# Designing a minibinder for a DUF2199 domain-containing protein

How do we grip a surface where oily side chains sit right beside charges and loop backbone? Burying the oily parts is favorable, but every polar group we cover gives up its water and needs a new partner. That is the problem at this site on a DUF2199 domain-containing protein from Micromonosporaceae. However believable they seem, the structures and binding effects here are computed, not measured.

Here is the target: MDEVAFFTHPNRARRPGASRRRWGIRVNGDDLRLLAAEATRDLWLAELSSEDHPELRWRFVLDQHCDLWASELATPSRLLFGEPDDDHRRSQGLWDGRVPLLGCASCGDWECWPLLAMIRVDEDTVVWSAFVQPHRKQWGELPIGPYTFDRAAYEATLAEPEALDADPGWAWSLTGDDPQT

And here is our 92-residue starting binder: YSEEEVLYIAKNYLYNHYPAEAVRNAPSIEYEKGEGGYDFVMATLYKDASDENSDLIYNVIKFSREEGMIDKVKVFENLEEAEAWSEREVNQ

A model of the two together, with the target as the first chain:
């Protein structure tokens, strides 16, 4: 069984006390944003020449995704059970039965650069599979997962995500500050 | 947000939405600090990245300083329309 942990954190804005929170995801102890970066690194390096972002190529790959808003994924949302709502259903060309797990770091919205996955819920398990970047159909299914989670554990972390004081992604972001300084 | 930070974010958007050659060969990618709460980046791209004689397209990228992220992007085939739209958006 794989392990998933949900957590919330403030948006990486420079204003302390901003009230909207992001929904973070760790799979087997790794931040999903980093797993996506690792899975797409060679795909990006094939598209970028040494002249594109020469000193920032890996940082560019690391900065592709942000976490979604907690309001999109927290209970009572059914997205994490594979059930898109009306807003996500309206982006039909991007979905193909998949749901977004990450969004676009540049715009803060999921539609323009999401990470999509198929979520299947059985009696005892939740499976995440068939990860894609819909804006790069030629990349095919990404080498992320599949992951099989114990359903009871999945629902427990979904019901009570850990609330963090800062975005743990500050450590790799070019535009983030260490919240402790 | 600095000019360099806004341009970095705008270029990340462009690389996601266009072939890398199109962004690398863009005739211009220019920053303008706006009044109100927004900055703007106008990215002028060739329609065909391999043909310097192809028509141009203009991406106007509106950046929200409050949110630290892109608020809107609109694409035009005409420079005058791109400039008119960005002037209207400055007063938002």
């Amino acid at each position: 069984m794989d392990e998933v942990a949900f957590f919330t954190h403030p948006n990486r804005a420079r204003r302390p006390g901003a009230s909207r929170r992001r929904w973070g995801i760790r799979v087997n102890g790794d931040d999903l944003r980093l797993l996506a970066a690792e899975a797409t690194r060679d795909l990006w390096l094939a598209e970028l020449s040494s002249e594109d972002h020469p000193e920032l190529r890996w940082r560019f790959v690391l900065d592709q995704h942000c976490d979604l808003w907690a309001s999109e994924l927290a209970t009572p949302s059914r997205l994490l059970f594979g059930e898109p709502d009306d807003d996500h259903r309206r982006s039909q060309g991007l979905w193909d039965g998949r749901v977004p797990l990450l969004g676009c770091a540049s715009c803060g919205d999921w539609e323009c650069w999401p990470l999509l996955a198929m979520i299947r819920v059985d009696e005892d398990t939740v499976v995440w599979s068939a990860f894609v970047q819909p804006h790069r159909k030629q990349w095919g299914e990404l080498p992320i997962g599949p992951y099989t989670f114990d359903r009871a554990a999945y629902e427990a972390t979904l019901a009570e995500p850990e609330a963090l004081d800062a975005d743990p992604g500050w450590a790799w972001s070019l535009t983030g500050d260490d919240p402790q300084t | 947000y600095s000019e360099e930070e806004v341009l970095y974010i705008a270029k990340n958007y462009l690389y996601n939405h266009y072939p890398a050659e199109a962004v690398r060969n863009a005739p211009s990618i220019e920053y303008e600090k706006g009044e109100g709460g927004y900055d703007f980046v106008m990215a002028t791209l060739y329609k065909d990245a391999s043909d310097e004689n192809s028509d141009l397209i203009y991406n106007v990228i509106k950046f929200s300083r409050e949110e630290g992220m892109i608020d809107k992007v609109k694409v035009f085939e005409n420079l005058e329309e791109a400039e008119a739209w960005s002037e209207r958006e400055v007063n938002q």

At the outset, the binder's first helix lies against the target's F60, D63 and Q64, its second helix reaches the target's D52, and its fourth strand meets the target loop around S106. Each design makes substitutions in the best design so far.

## 1. H17Q+Y18W

We begin with H17Q+Y18W, which comes out ahead in the prediction. At the end of the first helix, H17 only grazes the target's C112, whereas glutamine packs against it and hydrogen-bonds to its backbone. Next door, W18 gains a backbone hydrogen bond with the target's R136, and binder Y13 also settles onto C112. Securing these loose contacts probably helps, though we cannot divide the credit. Both substitutions carry forward.

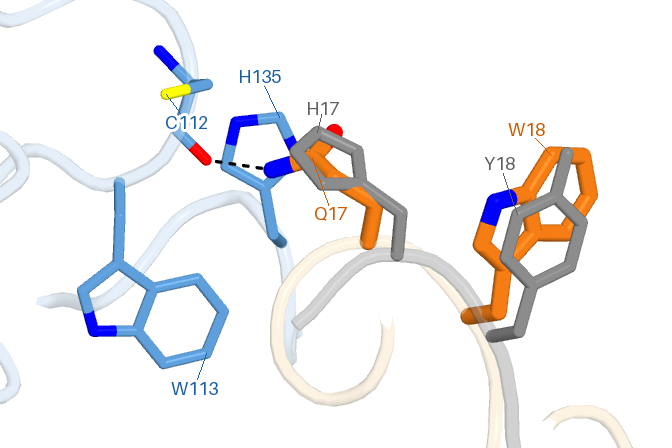
H17Q+Y18W beside target C112, W113 and H135, with old side chains gray, new ones orange and target residues blue. The close-ups each come from a single predicted structure, whose polar contacts are dashed; the description keeps to bonds found in a majority of the models.

## 2. E67M

With E67M, the prediction stays about level. This loop glutamate merely brushes the target's N11, A13 and R15. Methionine finds the target's W69 instead, while binder Q17 loses its packing on C112. Perhaps gain and loss cancel. We keep E67.

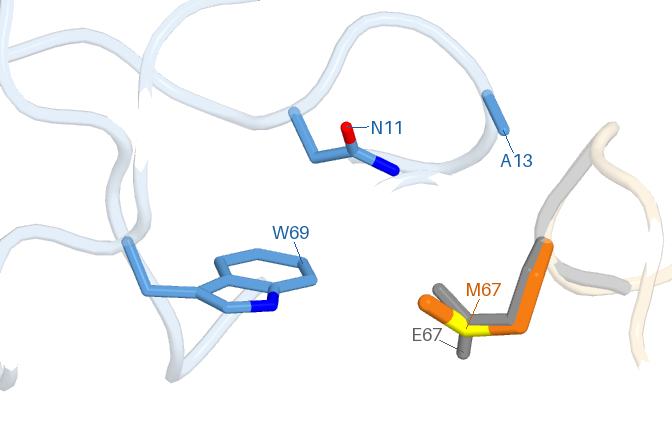
E67M with target N11, A13 and W69.

## 3. Y1T+Y15E

Y1T+Y15E comes out far behind in the prediction. Beforehand, binder Y1 rests on the target's T175, and Y15 lies against the target's L48, D52, H53 and F60. The new binder cannot be placed reliably, so we have no new contacts to read. Putting glutamate beside oily groups and an aspartate is a plausible cause, but Y1T may contribute. Neither is kept.

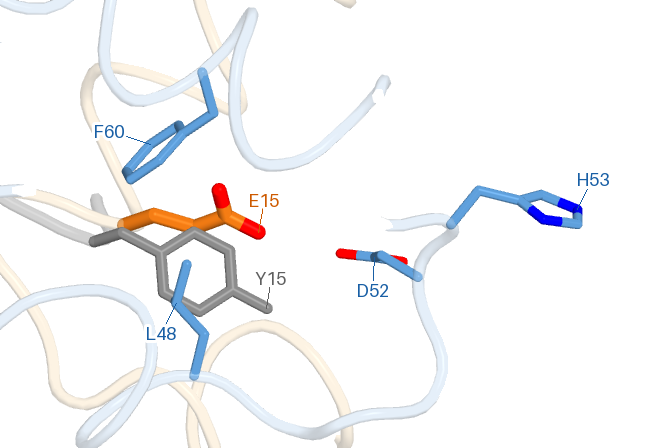
Y15E with target L48, D52, H53 and F60.

## 4. N12R

Now take N12R, which puts the design ahead in the prediction. Asparagine, in the first helix, packs only against the target's F60. Arginine extends that packing to D63, Q64 and A105, forms a salt bridge with D63, and hydrogen-bonds to S106 and the D63 backbone. A long hydrocarbon stem with a charged tip seems well matched to this mixed patch of the target. R12 joins the best design so far.

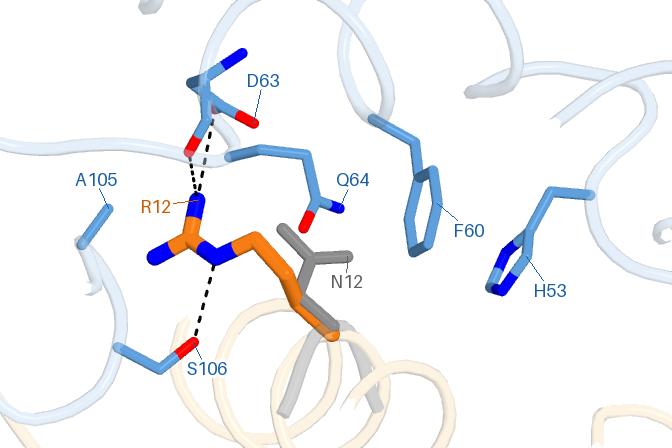
N12R among target F60, D63, Q64, A105 and S106.

## 5. K11R+R12L+R24W+R65A

The prediction places K11R+R12L+R24W+R65A behind. Leucine at 12 still touches the target's F60 and D63, but cannot supply arginine's salt bridge or hydrogen bonds. Tryptophan at 24 gives up a salt bridge to the target's D52 and leans on L48. Binder positions 11 and 65 have little or no contact either way. The lost charge pairs are the likely cost, and we discard the set.

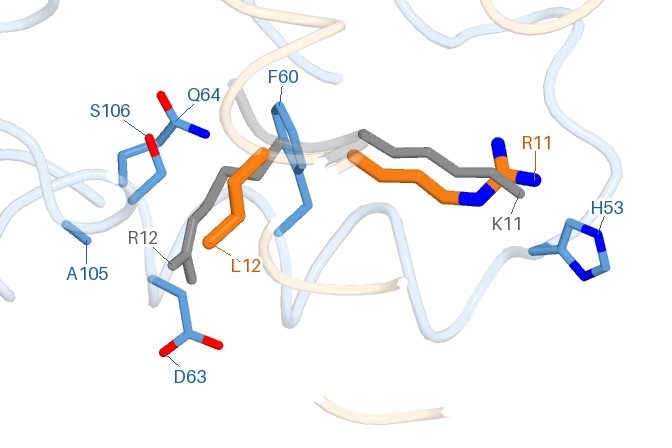
R12L+K11R near target F60, D63, Q64 and S106.

## 6. R12L+E67A

R12L+E67A comes out behind in the prediction. Leucine again loses the polar links to the target's D63 and S106, and binder Y8 and Q17 lose hydrogen bonds to the target's backbone. Position 67 hardly reaches the target before or after, so suspicion falls mainly on the leucine. The best design so far stands.

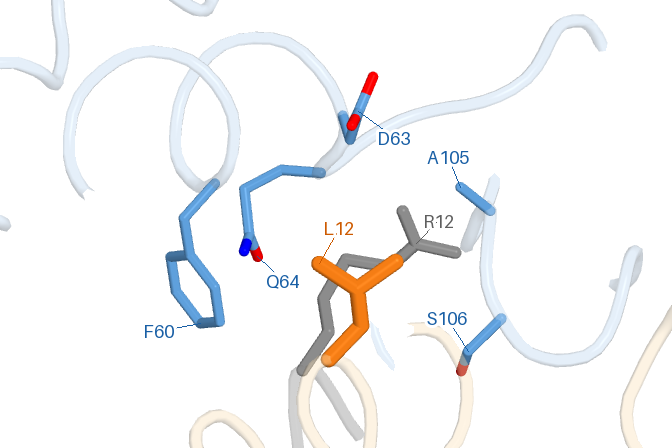
R12L with target F60, D63, Q64, A105 and S106.

## 7. Y1M+A20S+R24K+D71S

Combine Y1M+A20S+R24K+D71S, and the design comes out ahead in the prediction. In the second helix, A20 simply rests against the target's E47, while serine offers it a hydrogen bond. Lysine at 24 gives up arginine's salt bridge with the target's D52 and bonds to the E47 backbone. Neither M1 nor S71 in the binder holds a lasting contact, so the bonds to E47 are an appealing explanation, though no substitution is tested alone. All four carry forward.

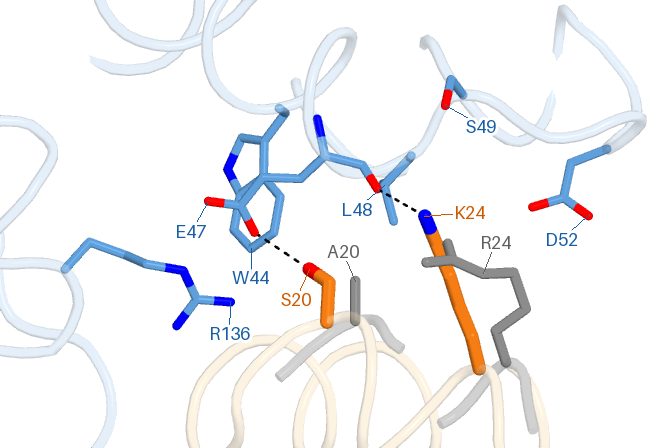
R24K+A20S near target E47, L48, S49 and D52.

## 8. I9V+R12F

For I9V+R12F, the prediction is far behind. Valine at 9 keeps isoleucine's contact with the target's S106. Phenylalanine covers much of arginine's footprint, but makes none of its polar bonds, and binder Y8 and N16 lose hydrogen bonds to the target's F60 and Q64, respectively. The ring may be shielding polar groups from water without satisfying them, although the smaller valine could also matter. We keep neither.

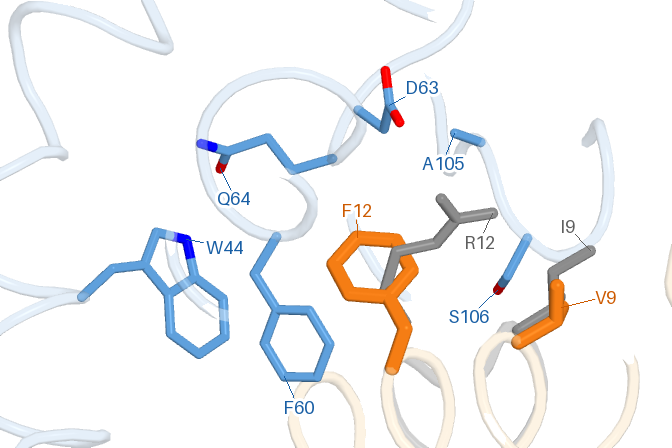
R12F+I9V with target F60, D63, Q64 and S106.

## 9. Q17N

Q17N, on its own, falls behind in the prediction. We have the same amide on a side chain one carbon shorter, and it now only skims the target's C112, without the backbone hydrogen bond. Binder Y13, Y15 and K24 lose contacts too. Reach appears to matter here, so glutamine stays.

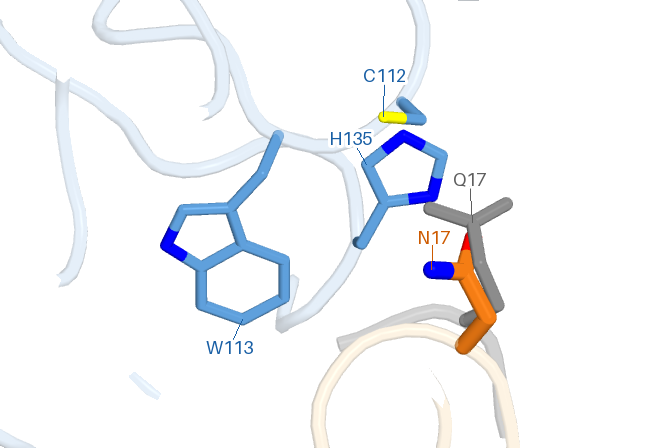
Q17N beside target C112, W113 and H135.

## 10. E67D

E67D comes out roughly even in the prediction. Glutamate lightly touches the target's N11 and A13, and aspartate just grazes A13. Binder E66 gains a salt bridge to the target's R15, with no evident benefit, perhaps because water competes well for charges at the rim. The best design so far is unchanged.

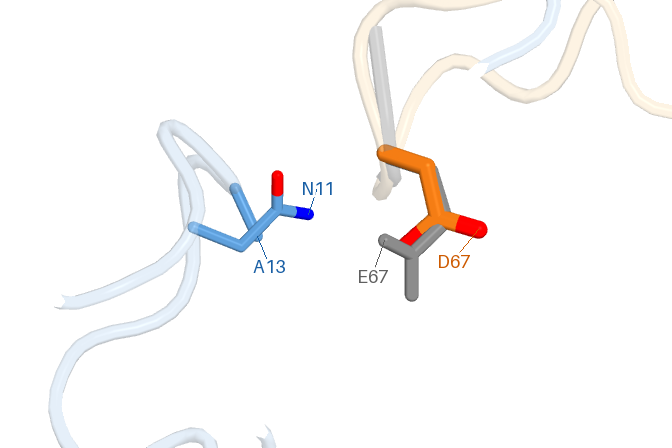
E67D with target N11 and A13.

## 11. Y15M+Q17L+K24V+I70E

With Y15M+Q17L+K24V+I70E, we land far behind in the prediction. Methionine preserves tyrosine's contacts, but L17 and V24 lose the hydrogen bonds to the target's backbone at C112 and E47. In the fourth strand, I70 pairs backbone to backbone with the target's S106 and packs against S106 and C107; glutamate abandons all of that and just brushes the target's R15. The whole binder shifts, plausibly because several anchors go at once. None of these is retained.

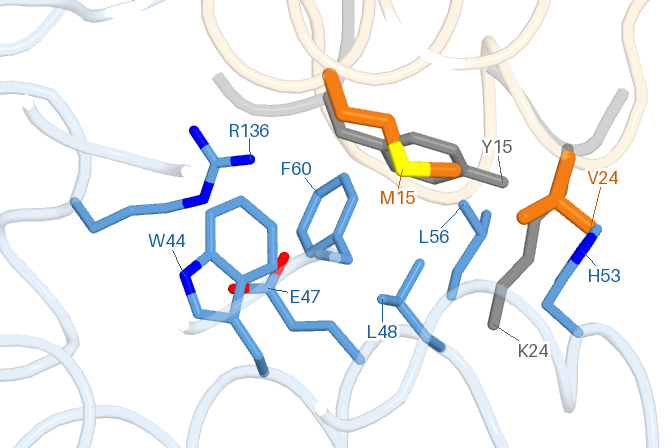
Y15M+K24V among target W44, E47, L48, F60 and R136.

## 12. Y8A+Y15H

Y8A+Y15H comes out behind the best design so far in the prediction. Binder Y8 lies against the target's R59 and F60, hydrogen-bonding to D63 and the F60 backbone, while alanine holds on to none of them. Histidine at 15 keeps most of tyrosine's contacts but misses the target's W44. Binder R12 also loses its salt bridge. Either smaller side chain could be responsible, and both tyrosines stay.

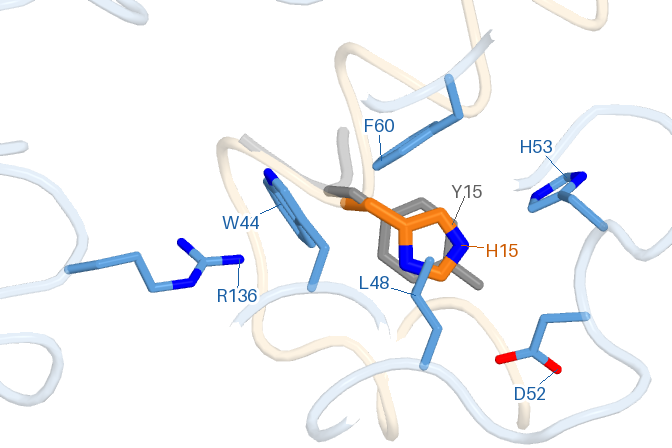
Y15H with target W44, L48, F60 and R136.

## 13. Y8S

Y8S alone leaves the design behind in the prediction. Serine has a hydroxyl, as tyrosine does, but makes no lasting contact with the target. Notice that the salt bridge from binder R12 to target D63 disappears again. This suggests that tyrosine both makes its own contacts and steadies its neighbor's. We keep Y8.

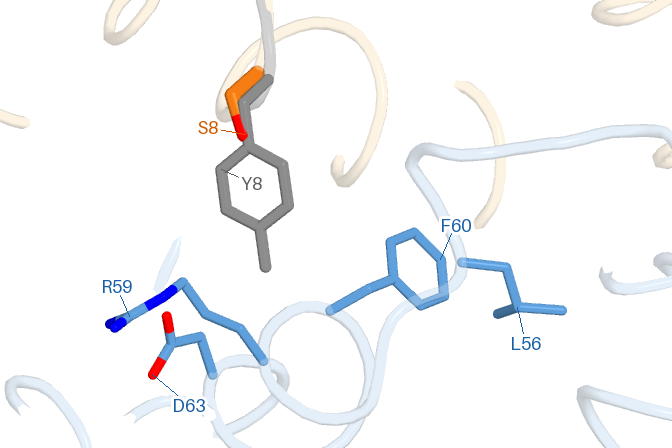
Y8S near target L56, R59, F60 and D63.

## 14. R12M+E67A

The pair R12M+E67A comes out behind in the prediction. Methionine packs against every target residue that arginine does, yet lacks the salt bridge and hydrogen bonds. Alanine at 67 picks up packing on the target's R15. Since other changes at 67 make little difference, we can infer that packing alone does not replace arginine's polar tip. Neither substitution is adopted.

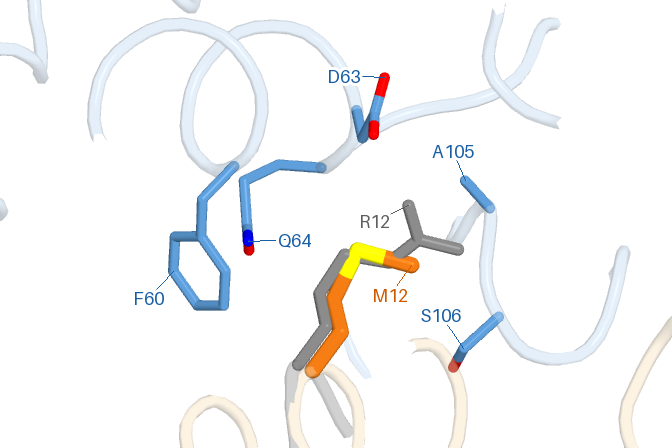
R12M among target F60, D63, Q64, A105 and S106.

## 15. Y8W+Y13F+N16A+E67D

Y8W+Y13F+N16A+E67D falls far behind in the prediction. Tryptophan at 8 retains only the target's R59, losing tyrosine's hydrogen bonds, and binder R12 again loses its salt bridge. Alanine at 16 still meets the target's W113 but drops the hydrogen bond to Q64, while F13 keeps the contact with target C112. New salt bridges from binder E66 and D67 to target R15 do not compensate. The likeliest cause is the disrupted polar network along the first helix, and the set is dropped.

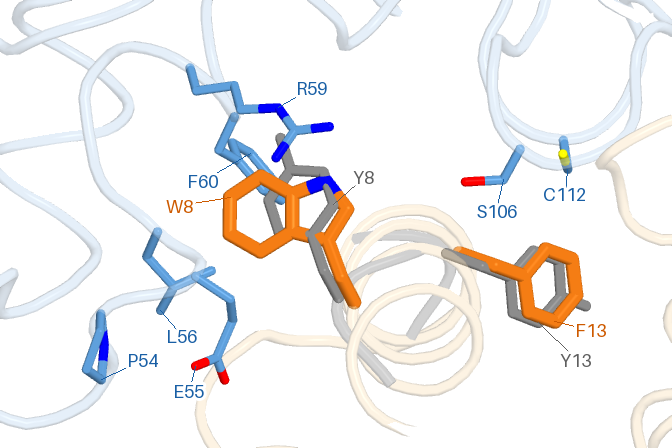
Y8W+Y13F with target R59, F60, S106 and C112.

## What this target wants

The best overall is design 7, which carries Y1M+N12R+H17Q+Y18W+A20S+R24K+D71S. It comes out far ahead of the start in the prediction, with a confidently modelled interface.

Here is its sequence: MSEEEVLYIAKRYLYNQWPSEAVKNAPSIEYEKGEGGYDFVMATLYKDASDENSDLIYNVIKFSREEGMISKVKVFENLEEAEAWSEREVNQ

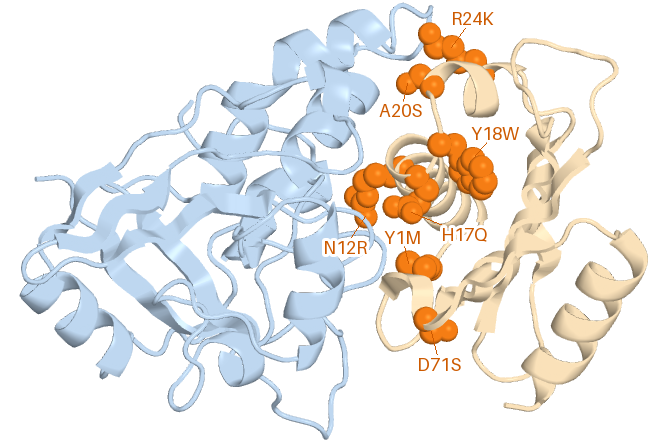
The whole final complex, with the target pale blue, the binder pale orange and side chains that differ from the start as orange spheres.

The predictions favor a first helix whose side chains both pack and make polar bonds. At its center is arginine at 12, paired with the target's D63, with tyrosine at 8 apparently supporting it. Glutamine at 17 has the length to reach the target's C112 backbone.

Other preferences rest on combined substitutions, so they are less certain. These are tyrosine at 15 against the target's W44, L48 and F60, asparagine at 16 for its Q64, and tryptophan at 18 beside its R136. So are hydrogen-bond donors at 20 and 24 for the target's E47, and isoleucine at 70 along its S106 and C107.

What should we avoid? The predictions disfavor designs that replace polar anchors with purely oily side chains, shorten residues 8 or 17, or put acids at the packing positions 15 and 70. Changing 67 or adding salt bridges to the target's R15 brings no evident predicted gain. Above all, they favor covering the oily patch while giving the polar groups around it a partner.